# Mutating an antibody against Coxiella ribosome hibernation promoting factor

The target is ribosome hibernation promoting factor from Coxiella, and the binder is an antibody Fv, numbered sequentially along each chain. All structures and binding outcomes here are computational estimates, and none has been measured.

Target sequence: MHIQMTGQGVDISPALRELTEKKLHRIQPCRDEISNIHIIFHINKLKKIVDANVKLPGSTINAQAESDDMYKTVDLLMHKLETQLSKYKAKKGDHR

Starting design: VH: QITLKESGPTLVKPTQTLTLTCTFSGFSLSTPVVILSWIRQPPGKALEWLASINYLDNKDYNPSLKSRLTVTKDTSKNQVVLTMTNMDPVDTATYYCARLYMMAPGYWGQGTLVTVSS VL: DIQMTQSPSSLSTSVGDRVTITCRASQDISFMLAWYQQKPGKAPKLLIYDAAALHSGVASRFSGSGSGTDFTFTISSLQPEDVATYFCQQVDDPPYTFGQGTKLEIK

Folding the sequences together gives this model.
Amino acid sequence: MHIQMTGQGVDISPALRELTEKKLHRIQPCRDEISNIHIIFHINKLKKIVDANVKLPGSTINAQAESDDMYKTVDLLMHKLETQLSKYKAKKGDHR
Amino acid sequence: QITLKESGPTLVKPTQTLTLTCTFSGFSLSTPVVILSWIRQPPGKALEWLASINYLDNKDYNPSLKSRLTVTKDTSKNQVVLTMTNMDPVDTATYYCARLYMMAPGYWGQGTLVTVSS
Amino acid sequence: DIQMTQSPSSLSTSVGDRVTITCRASQDISFMLAWYQQKPGKAPKLLIYDAAALHSGVASRFSGSGSGTDFTFTISSLQPEDVATYFCQQVDDPPYTFGQGTKLEIK
């Protein structure tokens, strides 16, 4: 799994980068099938926004989250990704 | 101010290819997290998602229509183009272009009615 | 595909009344649900995203709740300008399906 992180108009602190990488490496399900994840951090006025683009075999997942705190936003994003990855896993298993 | 406008033919014949252009302002497709979608609504029926394209040029298509759809973008012109092949009378609908907000279509064009008839 | 079932299909009520519309997903979609208002001849307008978050510029009388498969949309006090069709959309898993709509009228 290759992880890219981009700050759009913001600097990504070492602490934020490390936390986000740790959470992505623990993400379930389908972690081993992910080839690429691109994470973008940005701010719109007071909103802290994180975007994810996740590459899977034959599919791409997009997720976005926002809150008043960037670390809280990362948690919300991870929840959205896990839910979408569960659907992807169910579809691959559904050919039974 | 975010605005989107759909343009293209309003009448096509069965089997023809439909090409619709979404022209927008107030944002750029090179701006991160920008996602545009094409959505249609047959008269008196539910909305149907067709396709999306994002700032990374990732494309996503409704599986039931994937073989007929192509979405492309021209960032320099602030345009997204939808191409739909082999049009049929059942494809008669109002076609919308929308910009997503938190994955939901948050900003919509006015829509353009496309009638498919001989 | 995830089916979205709304109820009721139509509703007629009085100005000032509380309006409740439900939306049920055929699979768990977490909180990834949006609510829209559409007036005749107009594009849809996003009211609520993430099940309960009010989109910018939307009146506070509109609200949403729910998660998983069962979702509720509420107008706390119906206004004359709220006459429209309302529908939900799941944004969890493509194809991103819409409900068939609830037509809201004033008596």

The starting design spans two neighbouring surfaces. Its heavy-chain loops lie across the target's strands, with CDR-H1 near target Ile40 and His42, CDR-H2 beside Asn53 and Thr60, and CDR-H3 along the stretch from Asn62 to Glu66. The light-chain loops face a helix, where the target presents His79, Lys80, Lys87 and Lys91.

Each mutant is compared with the reference, meaning the best design so far. The starting design is the first reference.

## Heavy-chain L56N

The predicted effect of L56N, in CDR-H2, is negative. Heavy-chain Leu56 rests against target Asn53, and with asparagine in its place the antibody cannot be positioned reliably. The leucine's nonpolar surface may help seat the loop, though there are no new contacts to check that against. Leu56 stays.

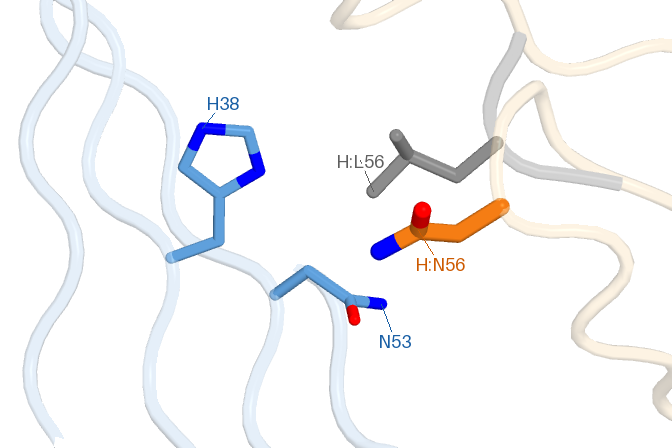
Heavy-chain L56N, with the old side chain in gray, the new one in orange, and target His38 and Asn53 in blue. Throughout, dashed lines are the polar contacts of just the one model drawn; the description keeps to bonds found in a majority of the models.

## Heavy-chain V33G

With V33G in CDR-H1, predicted affinity rises sharply. Heavy-chain Val33 lies against target His42 and Asp51, while its backbone hydrogen-bonds to target Gln64. Glycine gives up the packing and keeps the backbone bond.

Elsewhere, heavy-chain Tyr55 now leans on target His38 and hydrogen-bonds to it, while heavy-chain Pro32 loses touch with target Gln8 and light-chain Pro94 loses its backbone bond to target Lys91. One reading is that valine crowds a polar patch, and that a smaller, more flexible residue lets the loops settle. This mutant becomes the reference.

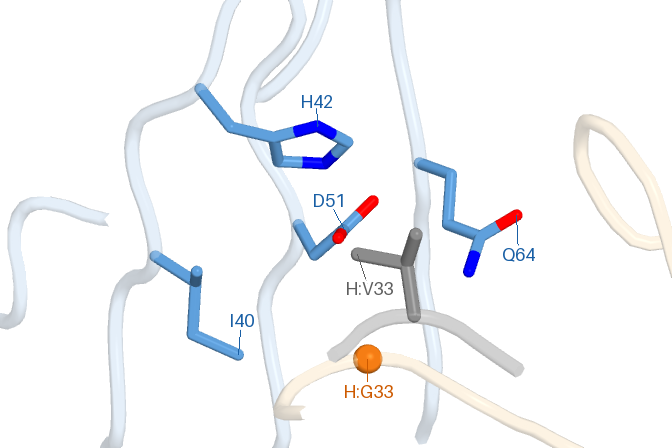
Heavy-chain V33G beside target Ile40, His42, Asp51 and Gln64.

## Light-chain D50W

D50W, in CDR-L2, is expected to reduce affinity greatly. Light-chain Asp50 forms a salt bridge with target Lys80, whereas the tryptophan mutant yields no trustworthy model of the complex. The lost charge, the added bulk or both could be responsible. The reference keeps its aspartate.

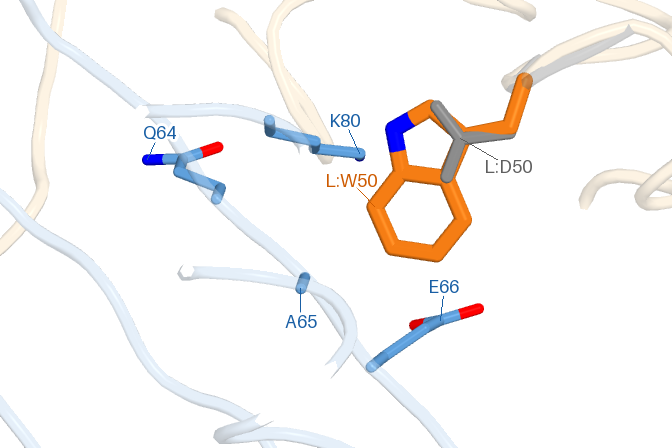
Light-chain D50W laid onto the earlier design's pose, with target Gln64, Ala65, Glu66 and Lys80.

## Heavy-chain Y101L

Predicted affinity holds about level with Y101L in CDR-H3. In the reference, heavy-chain Tyr101 hydrogen-bonds to target Glu66. Leucine has no hydroxyl to offer and only grazes target Gln64, while the backbone bond from light-chain Pro94 to target Lys91 returns. The tyrosine's bond seems either modest in value or offset by that gain. The mutation is not kept.

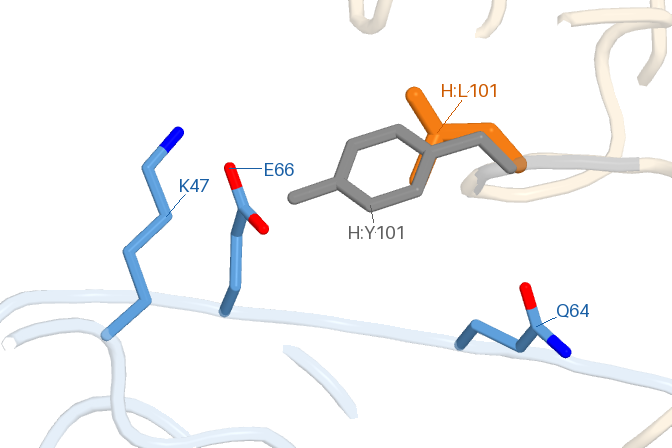
Heavy-chain Y101L with target Lys47, Gln64 and Glu66.

## Heavy-chain M102S

Predicted affinity falls with M102S, at the next position in CDR-H3. Heavy-chain Met102 stretches over target Gln64, Ala65 and Glu66, and its backbone bonds to Gln64. Serine keeps that bond and adds hydrogen bonds to the Gln64 backbone and to target Lys80. Heavy-chain Pro32 also regains contact with target Gln8.

The methionine's packing is gone, however. Polar groups must shed water to pair up, so the new bonds probably repay less than the long side chain provides by covering the strand. Met102 is retained.

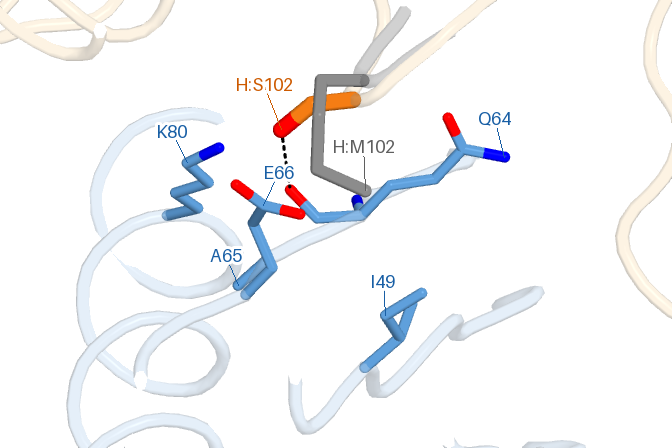
Heavy-chain M102S among target Ile49, Gln64, Ala65, Glu66 and Lys80.

## Heavy-chain N58D

N58D, in CDR-H2, is expected to enhance affinity. Heavy-chain Asn58 hydrogen-bonds to target Asn53 and sits against Thr60. Aspartate, nearly identical in shape, preserves both contacts and adds a salt bridge to target Lys55. That charge pairing is the likely source of the gain, which comes even though heavy-chain Tyr55 slips off target Ile40. The reference now carries V33G and N58D.

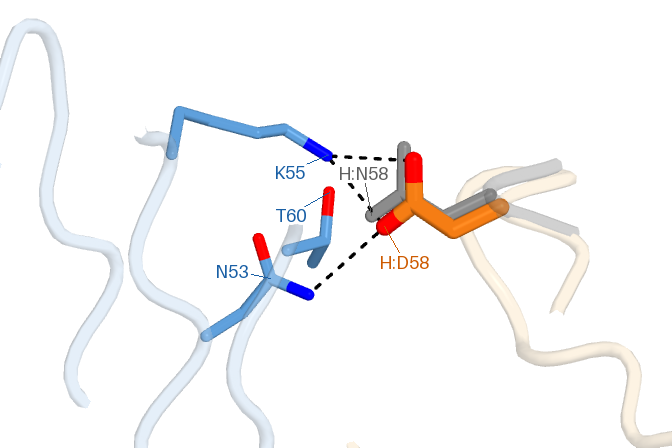
Heavy-chain N58D next to target Asn53, Lys55 and Thr60.

## Heavy-chain Y55R

For Y55R, also in CDR-H2, the predicted effect is strongly negative. Heavy-chain Tyr55 meets target His38 through both packing and a hydrogen bond. With arginine, no dependable binding arrangement emerges. A flexible, positively charged side chain is plausibly a poor substitute for a ring that supplies a flat surface and a hydroxyl together. The tyrosine remains.

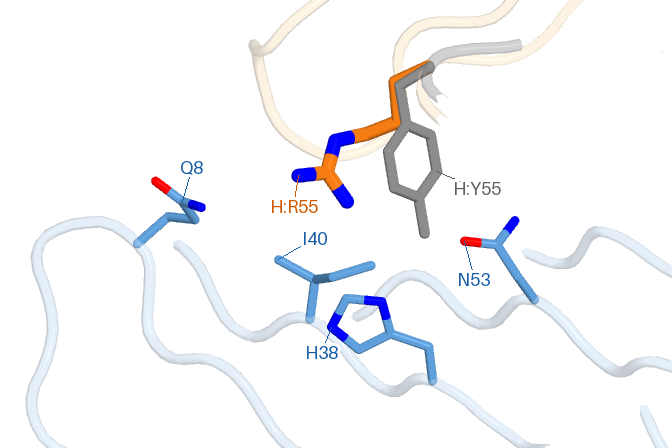
Heavy-chain Y55R with target Gln8, His38, Ile40 and Asn53.

## Heavy-chain D58E

Lengthening the CDR-H2 acid with D58E leaves predicted affinity essentially unchanged. Like aspartate, heavy-chain Glu58 bonds to target Asn53, pairs with Lys55 and touches Thr60. It also adds a hydrogen bond to Thr60, without evident benefit. The negative charge appears to matter more than the reach, and Asp58 stays in the reference.

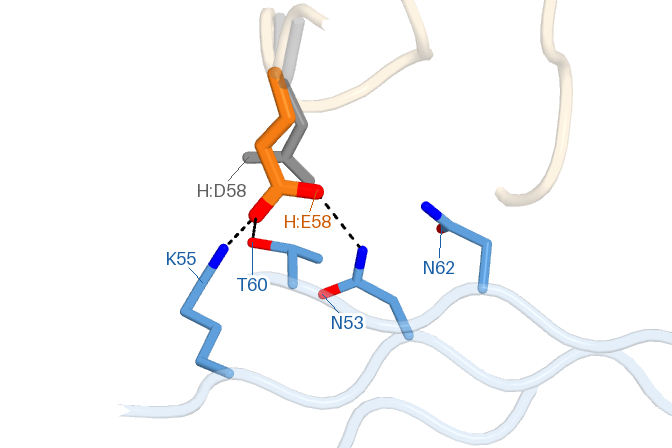
Heavy-chain D58E alongside target Asn53, Lys55, Thr60 and Asn62.

## Light-chain D92L

D92L, in CDR-L3, has a positive predicted effect. Light-chain Asp92 lies against target Lys87 and forms a salt bridge with it. Leucine gives up the bridge but covers more of the helix, contacting target Thr83, Gln84 and Lys87. Hydrogen bonds also form from light-chain Gln27 to target Lys87, from light-chain Ser30 to target His79, and from the light-chain Pro94 backbone to target Lys91.

Even polar residues have hydrocarbon portions for a leucine to rest on. That broader fit, together with the surrounding bonds, probably outweighs the lost charge pair. D92L joins the reference.

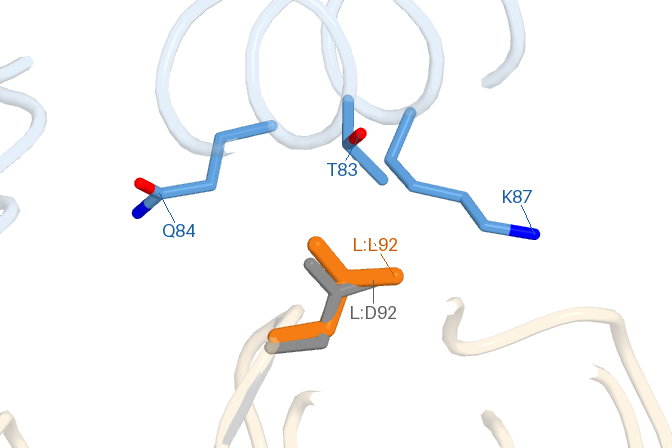
Light-chain D92L with target Thr83, Gln84 and Lys87.

## Heavy-chain I35L

The predicted effect of I35L, in CDR-H1, is neutral. Heavy-chain Ile35 touches target Asn62, and leucine does the same. The site seems indifferent to how a side chain of this size branches, so the reference is unchanged.

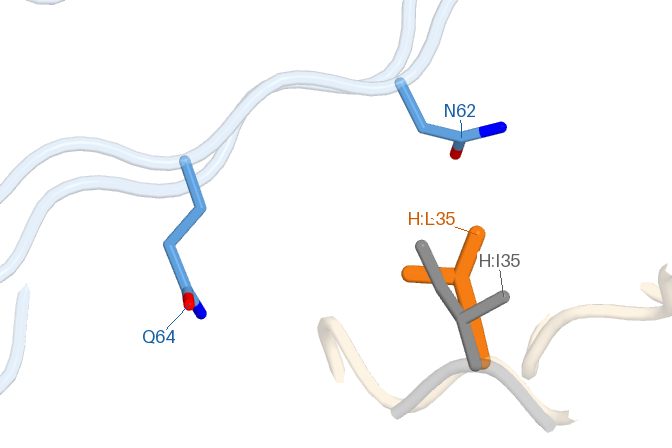
Heavy-chain I35L near target Asn62 and Gln64.

## Light-chain P94Y

P94Y, in CDR-L3, is expected to make little difference to affinity. The backbone of light-chain Pro94 hydrogen-bonds to target Lys91, which tyrosine merely brushes. The backbone bond from light-chain Asp28 to target Lys87 disappears too. These losses do not show in the outcome, suggesting that the bonds contribute little. Pro94 is kept.

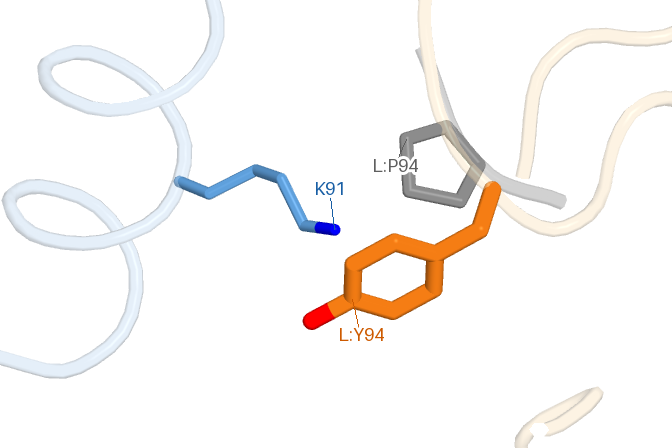
Light-chain P94Y beside target Lys91.

## Light-chain L92Y

With L92Y in CDR-L3, predicted affinity falls. Light-chain Leu92 fits against target Thr83, Gln84 and Lys87. Tyrosine keeps the packing with Thr83 and Lys87 and makes backbone hydrogen bonds to Gln84 and Lys87, while light-chain Asp93 gains a salt bridge to that lysine.

CDR-L1 loses out, however: light-chain Gln27 and Asp28 no longer bond to target Lys87, nor light-chain Ser30 to target His79. The larger ring may stop the two loops from fitting the helix together. Leu92 stays.

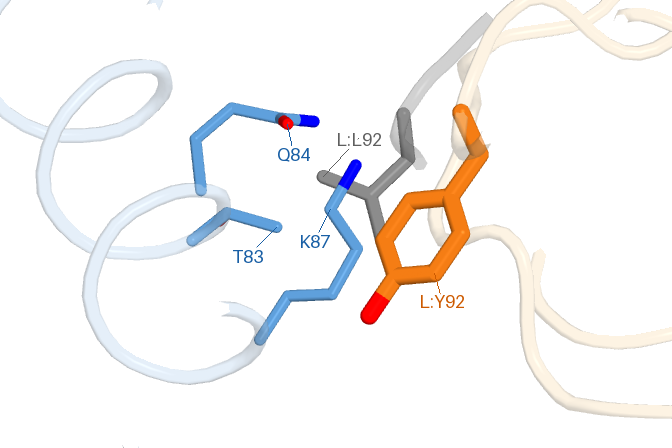
Light-chain L92Y with target Thr83, Gln84 and Lys87.

## Light-chain D28N

Predicted affinity scarcely moves with D28N in CDR-L1. Light-chain Asp28 hydrogen-bonds to target Lys87 through its backbone, and asparagine does likewise. A backbone contact needs no side-chain charge, which likely explains the tolerance. The mutation is not carried forward.

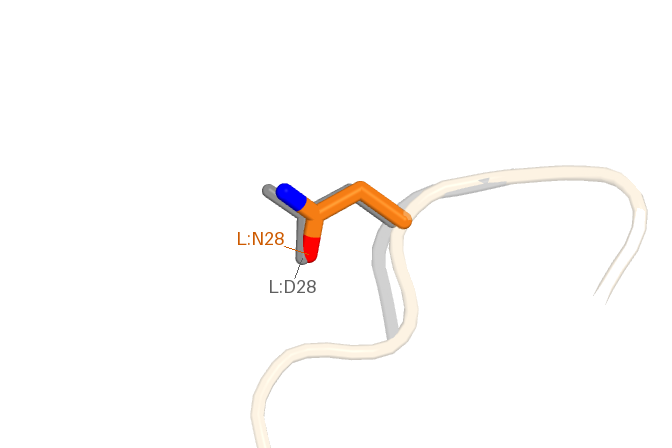
Light-chain D28N, with no target residue close enough to be drawn.

## Light-chain D93S

D93S, in CDR-L3, has no appreciable predicted effect. Light-chain Asp93 lies against target Lys87 and Lys91 and forms a salt bridge with the latter. Serine still touches Lys87 and hydrogen-bonds to Lys91, so a neutral polar partner appears sufficient here. The reference retains Asp93.

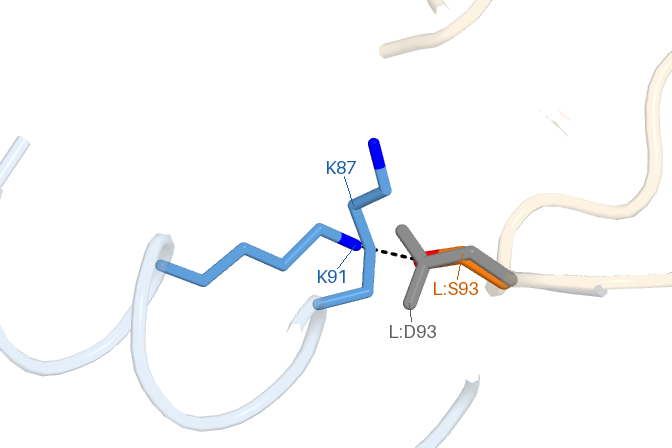
Light-chain D93S near target Lys87 and Lys91.

## Light-chain D50L

Predicted affinity falls steeply with D50L in CDR-L2. The mutation removes the salt bridge between light-chain Asp50 and target Lys80, and the antibody's placement becomes uncertain. Leucine is much smaller than tryptophan yet also fares badly, which points to the missing carboxylate as the shared cause. Asp50 remains.

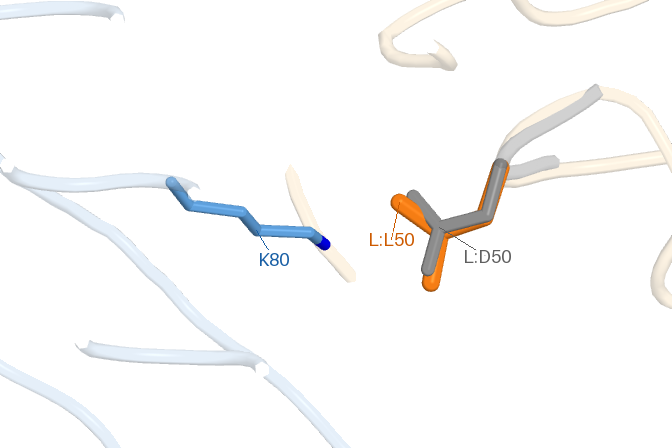
Light-chain D50L laid onto the earlier design's pose, with target Lys80.

## Heavy-chain V33G and N58D with light-chain D92L

The best design of the series carries these three mutations, and its predicted affinity is far above that of the starting design. Its interface is modelled with confidence.

Final design: VH: QITLKESGPTLVKPTQTLTLTCTFSGFSLSTPGVILSWIRQPPGKALEWLASINYLDDKDYNPSLKSRLTVTKDTSKNQVVLTMTNMDPVDTATYYCARLYMMAPGYWGQGTLVTVSS VL: DIQMTQSPSSLSTSVGDRVTITCRASQDISFMLAWYQQKPGKAPKLLIYDAAALHSGVASRFSGSGSGTDFTFTISSLQPEDVATYFCQQVLDPPYTFGQGTKLEIK

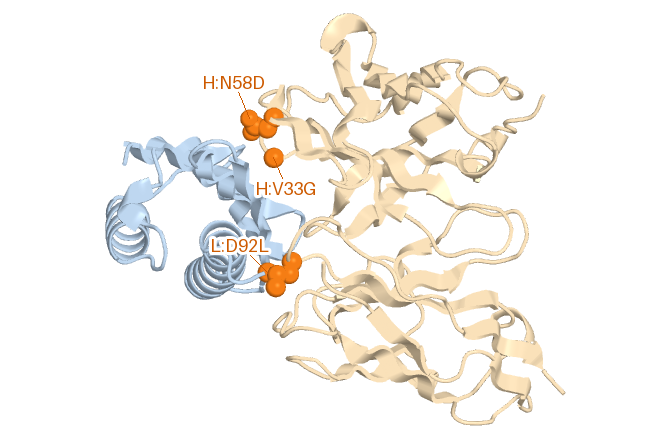
The whole final complex, with the target in pale blue, the binder in pale orange and the side chains that differ from the start as orange spheres.

## What this target wants from a binder

Along the strands, the predictions favor glycine at heavy-chain position 33, where the backbone alone engages target Gln64, and an acid of either length at heavy-chain position 58, opposite target Lys55. They also favor substantial packing side chains: heavy-chain Tyr55 on target His38, heavy-chain Leu56 on target Asn53, and heavy-chain Met102 across target Gln64 to Glu66.

On the helix, the lysines call for different partners. Target Lys80 is predicted to need the charge of light-chain Asp50, while the patch around target Lys87 prefers a medium-sized nonpolar residue, light-chain Leu92, to either aspartate or tyrosine. Target Lys91 accepts aspartate or serine at light-chain position 93. Heavy-chain positions 35 and 101 and light-chain positions 28 and 94 each tolerate the one substitution tried.

The predictions argue most strongly against a hydrophobic residue at light-chain position 50 or arginine at heavy-chain position 55. They also discourage small polar replacements for heavy-chain Leu56 and Met102, even when, as at position 102, the replacement brings extra hydrogen bonds.